Interviewer: The target is a bacterial surface antigen domain-containing protein: MQFQFLRPTTALCILLGGICQPAQALELRWLQYSPVRYFTDKDWDMMKETARQLLNSGKDGDSATWENPESGNQGSLRALSTIEKGGTTCREAEITNQAKKRSGTSRFIFCRQADGTWKISR

The starting nanobody, numbered sequentially along its chain, is: QVQLQESGGGLVQPGGSLRLSCAASGYISGNQALNWVRQAPGEGREWVSGIFVSGGLIYYADSVKGRFTIARDNVKNTLYLLMDSLKSDDTAVYYCARVVFPTEDDDGTYYWGQGTQVTVSS

Co-folded model of the target and the binder:
């Protein structure tokens, strides 16, 4: 099943034996329009470090930005709210990322873990 | 070459819960997205949820937001879908899908598992 089609475009589906489905790619089109698909490892690291600093030390309403001159990619984060529930701190943040000709904004809820890191819960 | 194998499907009543698993046979790193995609009888495939491997950003289709939770265990190399408050409309074959983004190409490359059947029936 997993090898039903190879697309080169559809030829990858053929080599893998999978069903060649251009319409299957359309179900995931929002991923293709997401700017983070173009992120390098350094972009991801810069975004994660910017988030860590903002979530650890920033107040609600604070913003932080990052820019990677090697890739030309960039992003911003804004802390929106903080909730304490059952001994767990969770913070909502709005993240805007830009790469190539694409920009996207989404909101995520980060919850602090026992080891002091932050994990996206929603 | 990474292979994907889903498990955990079954028959449940409306309002019930299931946990799907997707075991990967090889190491997954870099700029990829791991996804759950479902296909109801006689319908096209519908994206359900996804997670970007490098940054952990998580997204849900509106139809499942608040009811389904995606999670990844990097140690076990396994993707999960926790499904709560199941409805008859959730009846489908659920596929694990990996999307790899070539740096120079706007199209992603898609790799599919074999699927696991979820049936929600009273």
């Amino acid at each position: 099943m997993q090898f039903q089609f190879l697309r080169p475009t559809t030829a990858l589906c053929i080599l893998l034996g999978g069903i060649c489905q251009p319409a299957q790619a359309l179900e995931l089109r929002w991923l293709q329009y997401s700017p983070v698909r173009y992120f390098t490892d350094k972009d991801w690291d810069m975004m994660k470090e910017t988030a860590r600093q903002l979530l650890n030390s920033g107040k609600d309403g604070d913003s932080a930005t990052w820019e990677n001159p090697e890739s030309g990619n960039q992003g911003s984060l804004r802390a929106l709210s903080t909730i304490e529930k059952g001994g767990t701190t969770c913070r909502e943040a709005e993240i805007t990322n830009q790469a190539k000709k694409r920009s996207g904004t989404s909101r995520f809820i980060f919850c602090r873990q026992a080891d002091g890191t932050w994990k996206i819960s929603r | 070459q990474v292979q994907l194998q889903e498990s955990g499907g079954g028959l449940v009543q409306p309002g019930g819960s299931l946990r799907l698993s997707c075991a990967a046979s090889g190491y997954i790193s870099g700029n990829q997205a791991l996804n759950w995609v479902r296909q109801a009888p006689g319908e096209g495939r519908e994206w359900v949820s996804g997670i970007f491997v490098s940054g952990g950003l998580i997204y849900y289709a509106d139809s499942v937001k608040g009811r389904f939770t995606i999670a990844r265990d990097n140690v076990k190399n396994t993707l999960y879908l926790l499904m709560d408050s199941l409805k008859s409309d959730d009846t489908a074959v659920y596929y694990c899908a990996r999307v790899v983004f070539p740096t120079e190409d706007d199209d992603g490359t898609y790799y599919w598992g074999q699927g696991t059947q979820v049936t929600v029936s009273s």

Designer: Every structure and binding outcome here is a prediction, with no experiment behind it.

Interviewer: The first trial is Ser54Arg, in the binder's CDR2 loop. The serine rests against target Trp44, and its backbone hydrogen-bonds to target Lys48. Is the effect on affinity positive, negative or null?

Designer: Negative, as predicted, so the starting design remains the parent. The arginine keeps target Trp44, forms a salt bridge with Asp41 and bonds to the Phe39 backbone. Binder Arg45 loses target Glu27, but the contacts don't clearly explain the drop.

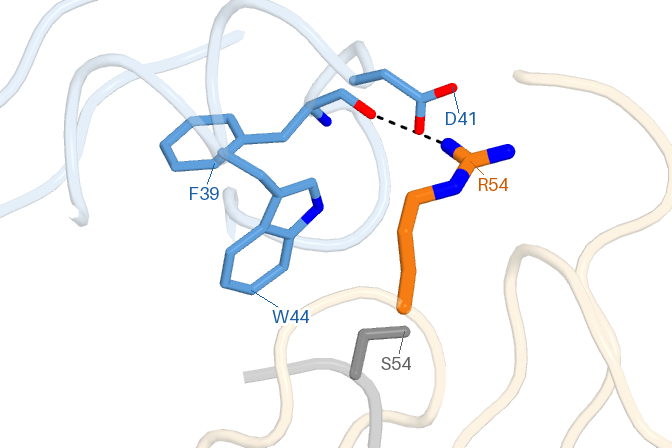
Ser54Arg near target Phe39, Asp41 and Trp44, with the old side chain gray, the new one orange and target residues blue. Here and below, any dashes link polar atoms that lie close in one sampled model; only those that persist from model to model count as bonds in the text.

Interviewer: In CDR3, Asp107 only grazes target Gln32 and Arg37. Does Asp107Trp bind better or worse than the parent?

Designer: Far worse; predicted binding drops sharply, and the swap is discarded. No reliable binding arrangement emerges. Perhaps the loop cannot accommodate so large a ring, or needs the aspartate to hold its shape.

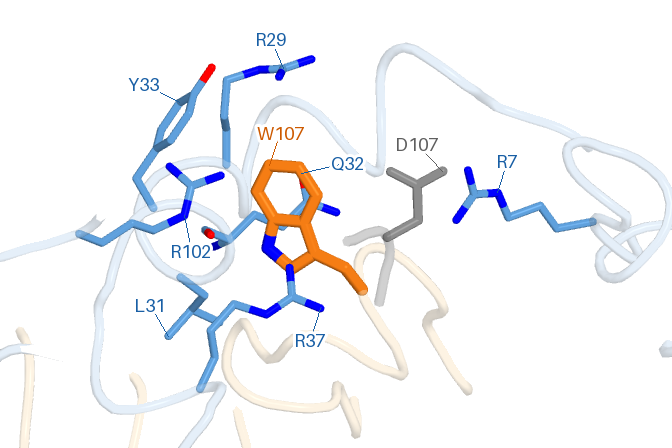
Asp107Trp laid onto the parent's pose, near target Gln32 and Arg37.

Interviewer: Next door, binder Gly108 brushes target Arg7 and Arg37. Does Gly108Val give the target a stronger partner?

Designer: No, an equivalent one in the prediction, so the parent stays. The valine hardly reaches target Arg37. Elsewhere, contacts gained with target Leu26 and Val36 may offset those lost with Glu27 and Leu31.

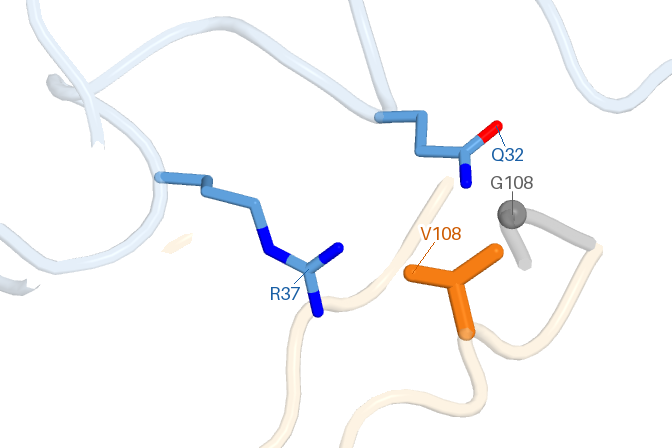
Gly108Val beside target Gln32 and Arg37.

Interviewer: Pro102Asp/Gly108Val pairs that swap with one at a CDR3 proline that has no lasting target contact. How does this variant bind?

Designer: More tightly, by prediction, and it becomes the parent. Both new residues only skim target Arg37, while binder Thr103 now meets target Tyr38. Since the valine alone changes little, Asp102 seems to matter, by itself or with Val108. Removing proline's rigid ring may let the loop settle differently.

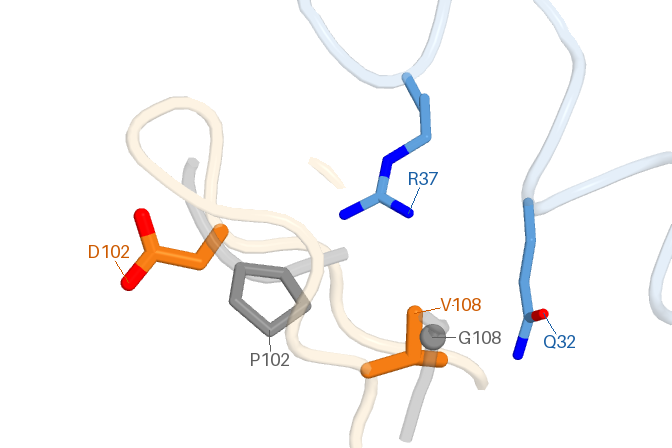
Pro102Asp/Gly108Val with target Gln32 and Arg37.

Interviewer: In CDR1, Asn31 hydrogen-bonds to the backbone of target Arg37. Does Asn31Ile tend to improve or spoil binding?

Designer: It spoils predicted binding badly, so Asn31 stays. The variant cannot be placed on the target with confidence. An isoleucine side chain cannot form hydrogen bonds, which suggests that the asparagine's amide is an anchor.

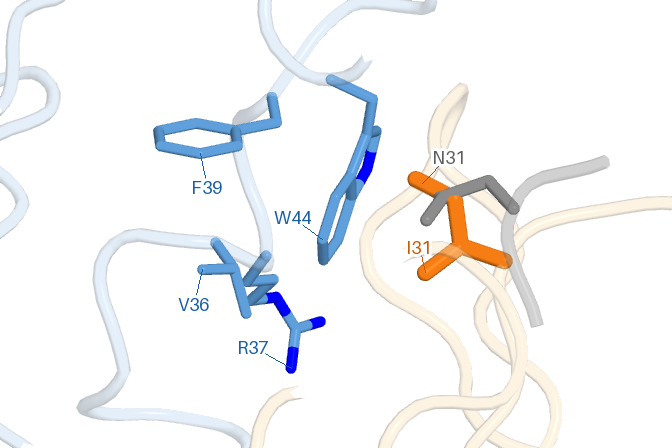
Asn31Ile among target Val36, Arg37, Phe39 and Trp44.

Interviewer: Tyr59 in CDR2 lies against target Trp30 and Phe108. Which way does Tyr59Trp move affinity?

Designer: The computed effect is negative, and the tyrosine is kept. Tryptophan holds both contacts and adds packing and a hydrogen bond with target Ser106. Those additions don't account for the loss, though the larger ring may fit less comfortably.

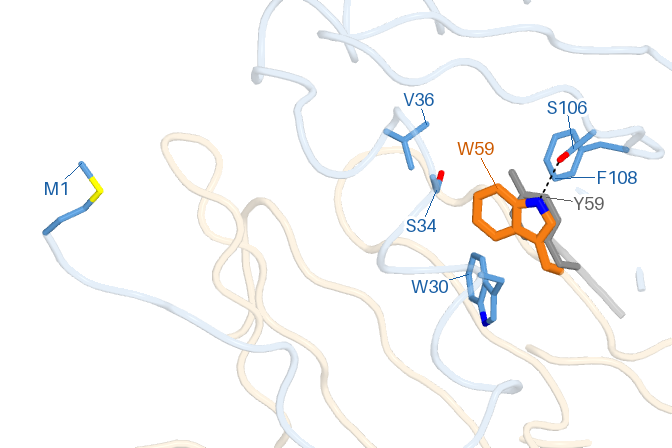
Tyr59Trp with target Trp30, Ser106 and Phe108.

Interviewer: Ser54Arg returns, now on the parent carrying Asp102 and Val108. The serine still touches target Trp44 and bonds through its backbone to Lys48. Better or worse?

Designer: Neither; modelled binding is about the same, and the parent stands. The arginine keeps target Trp44 and pairs with Asp41, but binder Asn31 loses its bond to the target Arg37 backbone. The gain and loss may cancel.

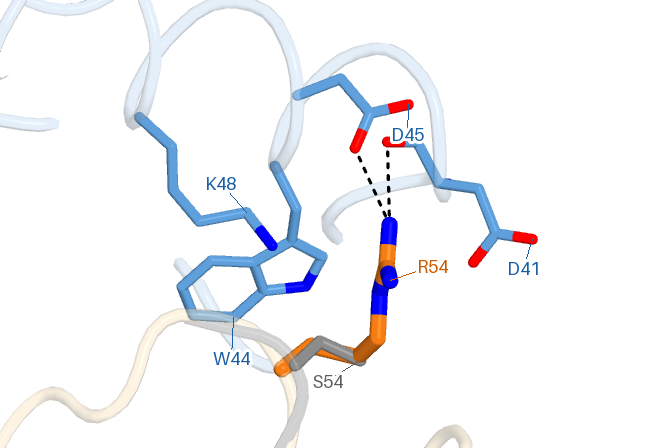
Ser54Arg among target Asp41, Trp44, Asp45 and Lys48.

Interviewer: Tyr110 in CDR3 leans on target Leu28. Does Tyr110Glu make a stronger partner?

Designer: No, an equivalent one is predicted, so the swap isn't adopted. Glutamate also reaches target Leu28, presumably with the hydrocarbon part of its side chain. In this parent, that contact doesn't seem to require a ring.

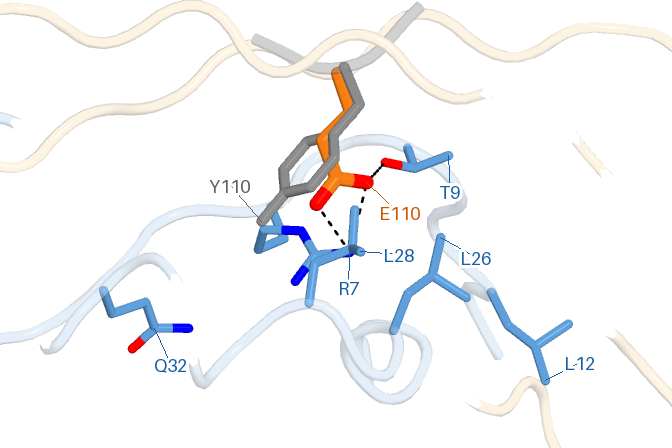
Tyr110Glu near target Leu26, Leu28 and Gln32.

Interviewer: Asp105Lys reverses a CDR3 charge at the fringe of target Arg37 and Tyr38. Describe how it binds compared with the parent.

Designer: It is expected to bind much as the parent does, and Asp105 stays. The lysine makes no consistent target contact, while binder Asp106 gains a salt bridge to target Arg37 and packing against Tyr38. Position 105 probably faces mostly solvent, where either charge is tolerated.

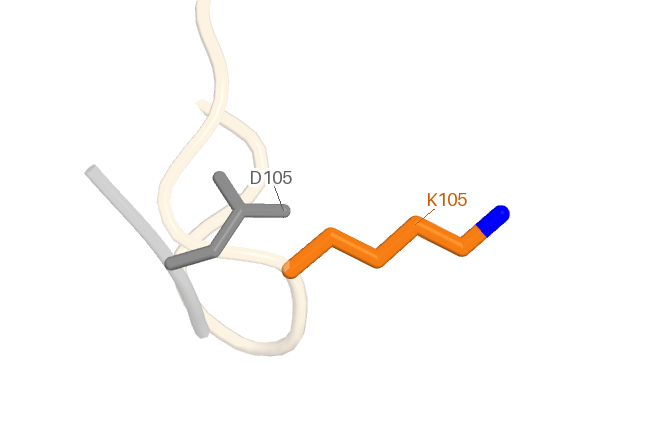
Asp105Lys, with no target residue close enough to be drawn.

Interviewer: Leu57 in CDR2 nestles against target Trp44, Met47 and Phe108. Does Leu57Phe improve or spoil binding?

Designer: It seems to do neither in the prediction, so the leucine remains. The ring keeps those neighbours and adds target Val36, Ile95 and Ile120. Leucine may already cover this hydrophobic patch well enough that extra reach brings little.

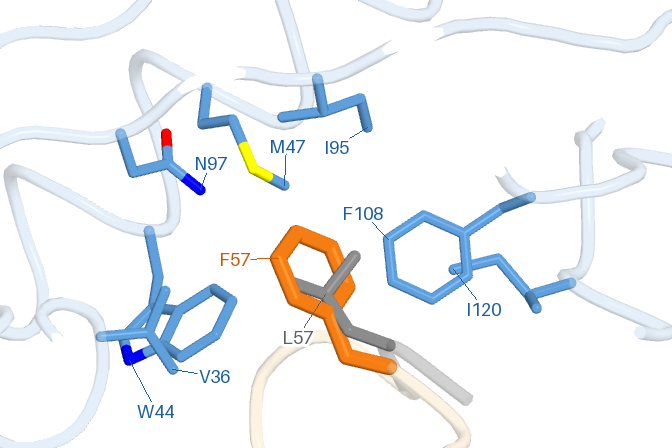
Leu57Phe with target Val36, Trp44, Met47, Ile95, Phe108 and Ile120.

Interviewer: Also in CDR2, Phe52 contacts target Trp30, Leu31, Val36 and Trp44. Is the effect of Phe52Trp positive, negative or null?

Designer: Positive for predicted affinity, and Trp52 joins the parent. It trades target Trp30 for Arg37 and keeps the others, while binder Phe101 gains target Gln32. The broader indole ring plausibly spans the hydrophobic surface and the neighbouring arginine better.

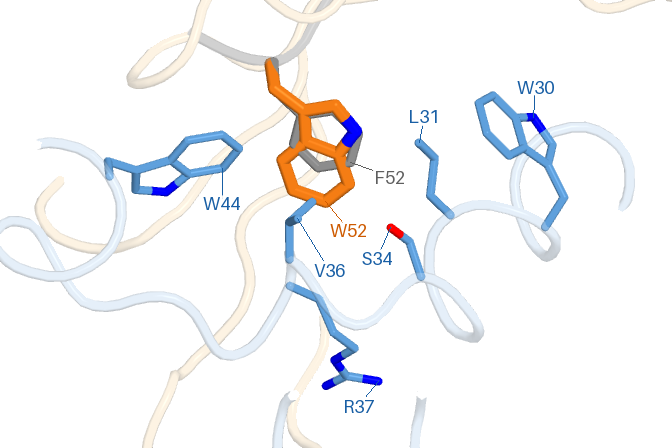
Phe52Trp among target Trp30, Leu31, Val36, Arg37 and Trp44.

Interviewer: Gly55Val/Asp106Glu changes two loops. Gly55 in CDR2 lightly touches target Trp44, Met47, Lys48 and Ile120. Asp106 in CDR3 hydrogen-bonds to target Tyr38 and, through its own backbone, to Arg37. Does the pair bind better or worse?

Designer: Far worse, by prediction, and neither swap is kept. There is no trustworthy pose to inspect. Valine might crowd a tight turn, or the longer glutamate might disturb CDR3; this trial cannot separate them.

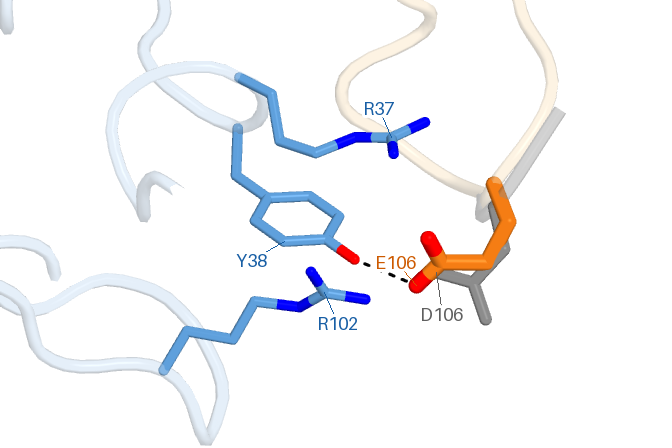
The Asp106Glu swap near target Arg37, Tyr38 and Arg102.

Interviewer: Trp52Phe/Asp106Glu combines the same CDR3 swap with removal of the indole that meets target Leu31, Val36, Arg37 and Trp44. Is this a stronger partner?

Designer: No, a weaker one as modelled, so the parent holds. Phe52 goes back to target Trp30 in place of Arg37, and Glu106 bonds to target Tyr38 but loses the backbone bond to Arg37. Undoing the favorable tryptophan could explain the decline, leaving glutamate's share unknown. A pose survives with Glu106 here, which casts some suspicion on Val55 in the previous trial.

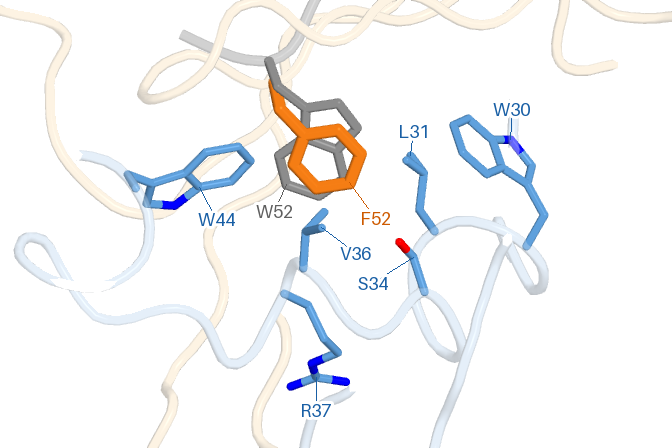
The Trp52Phe swap with target Trp30, Leu31, Val36, Arg37 and Trp44.

Interviewer: Thr103 in CDR3 sits against target Tyr38. How does Thr103Ile compare with the parent?

Designer: It is predicted to bind more weakly and is set aside. Isoleucine still meets target Tyr38, but the binder shifts: its Phe101 and Val108 lose target Gln32, and its Arg45 loses target Gln24. The smaller, polar threonine may help seat the loop.

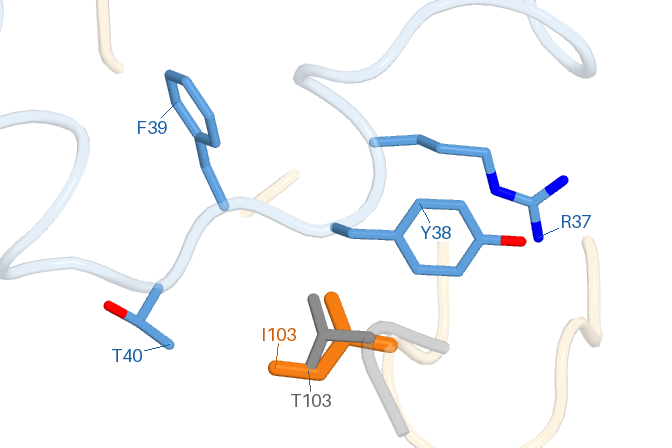
Thr103Ile beside target Arg37, Tyr38, Phe39 and Thr40.

Interviewer: Binder Asn31 now hydrogen-bonds to target Trp44 and the backbone of Val36 and Arg37, while binder Asp105 just skirts target Arg37 and Tyr38. Does Asn31Leu/Asp105Trp tend to improve or spoil binding?

Designer: It severely spoils computed binding, and the parent is unchanged. No convincing complex forms. Losing the amide's hydrogen bonds is a likely cause, given Asn31Ile, though the bulky tryptophan may contribute.

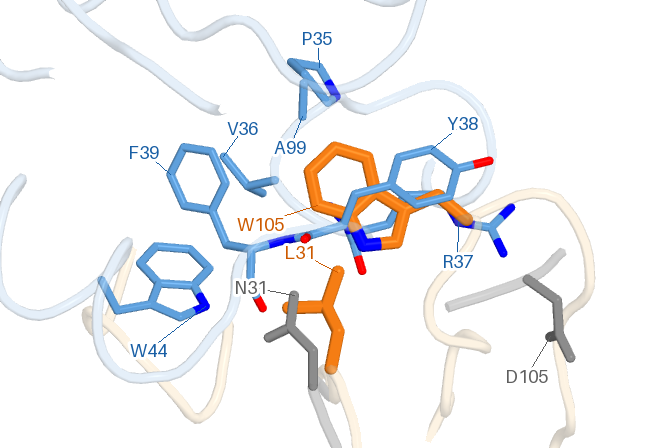
Asn31Leu/Asp105Trp laid onto the parent's pose, near target Val36, Arg37, Tyr38 and Trp44.

Interviewer: Ser54Arg comes up on the parent with Trp52, again replacing a serine that contacts target Trp44 and Lys48. What is its effect on affinity?

Designer: Positive in this prediction, making it the new parent. Arg54 forms salt bridges with both target Asp41 and Asp45, keeping the Trp44 contact and the backbone bond to Lys48. Engaging both acids may outweigh repulsion from that lysine. The earlier arginines bridge only to Asp41, and Trp52 is the sole sequence change since the previous attempt, so it may help position this one.

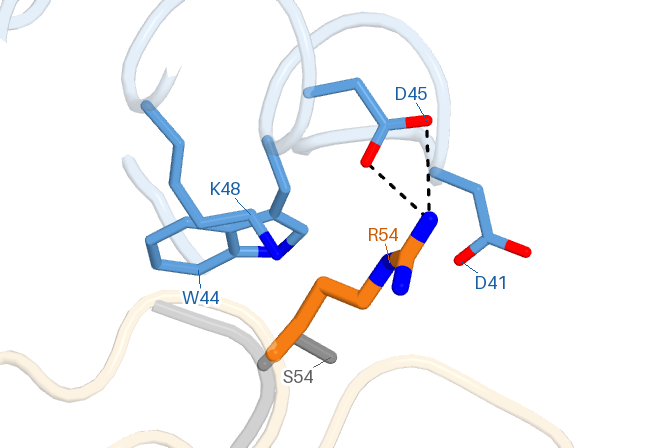
Ser54Arg with target Asp41, Trp44, Asp45 and Lys48.

Interviewer: In this parent, Tyr110 touches target Leu28 and also hydrogen-bonds to Gln32. Does Tyr110Phe bind better or worse?

Designer: Worse; predicted binding drops, so the tyrosine stays. Phenylalanine keeps target Leu28 but has no hydroxyl for Gln32. The binder shifts, its Asn35 and Val37 leaving target Leu28 and its Arg45 leaving target Glu27. A polar tip may matter here, which would fit glutamate being tolerated in an earlier parent.

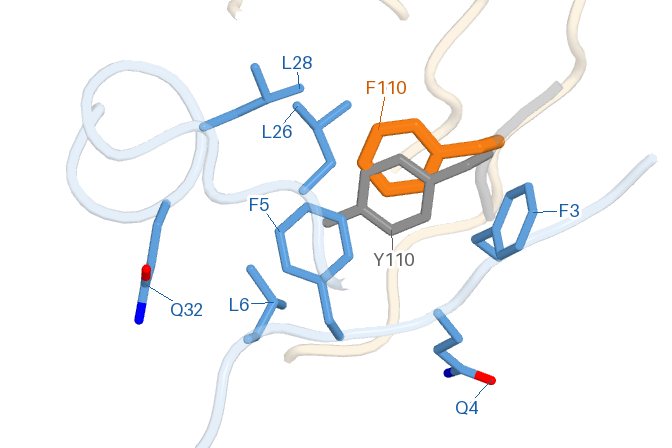
Tyr110Phe near target Leu26, Leu28 and Gln32.

Interviewer: Ile58 in CDR2 rests on target Ile120. Does Ile58Pro give the target a stronger partner?

Designer: No, a weaker one by prediction, and it is dropped. Proline touches target Ile120 and Phe108, but binder Asn35 and Val37 lose target Leu28, and binder Asp106 loses its backbone bond to target Arg37. Proline restricts the backbone and lacks an amide hydrogen, so it may distort this stretch and unsettle distant contacts.

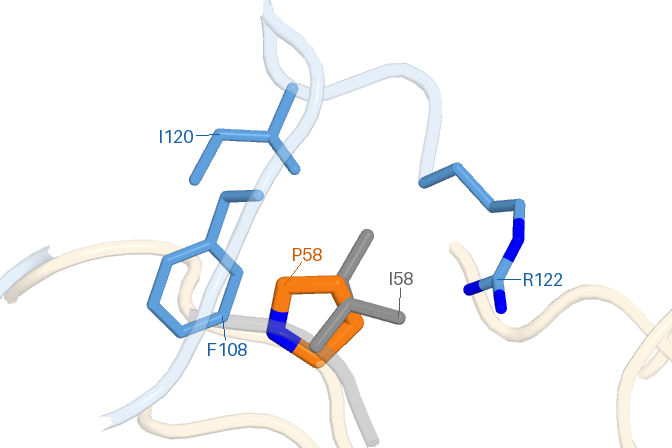
Ile58Pro with target Phe108, Ile120 and Arg122.

Interviewer: Which design comes out best overall?

Designer: The one carrying Phe52Trp/Ser54Arg/Pro102Asp/Gly108Val. It is predicted to bind far better than the start, with a confidently modelled interface. Its sequence is: QVQLQESGGGLVQPGGSLRLSCAASGYISGNQALNWVRQAPGEGREWVSGIWVRGGLIYYADSVKGRFTIARDNVKNTLYLLMDSLKSDDTAVYYCARVVFDTEDDDVTYYWGQGTQVTVSS

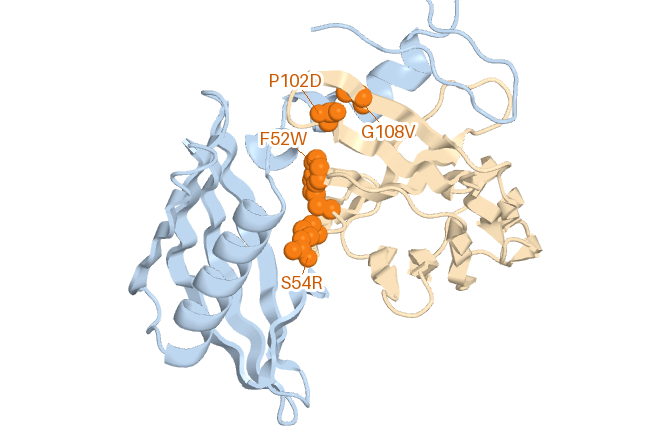
The whole final complex, with the target pale blue, the binder pale orange and side chains that differ from the start as orange spheres.

Interviewer: What does this target want from a binder?

Designer: The predictions favor hydrophobic packing held in place by specific polar contacts. Binder position 52 prefers tryptophan against target Leu31, Val36, Arg37 and Trp44. Leucine suffices at 57, with isoleucine at 58 and tyrosine at 59, to cover the patch around target Phe108 and Ile120. Arginine at 54 helps only in the setting where it reaches both target Asp41 and Asp45.

They also favor keeping binder Asn31 for bonding to the target backbone, Tyr110 for target Leu28 and Gln32, and Thr103 and Asp106 beside target Tyr38, along with the binder's Asp102 and Val108 as a pair.

They disfavor hydrophobic replacements at binder positions 31 and 103, tryptophan at 59 or 107, proline at 58, phenylalanine at 110 and possibly valine at 55. Extra contacts alone don't ensure better predicted binding, and a swap that fails on one parent can succeed on another.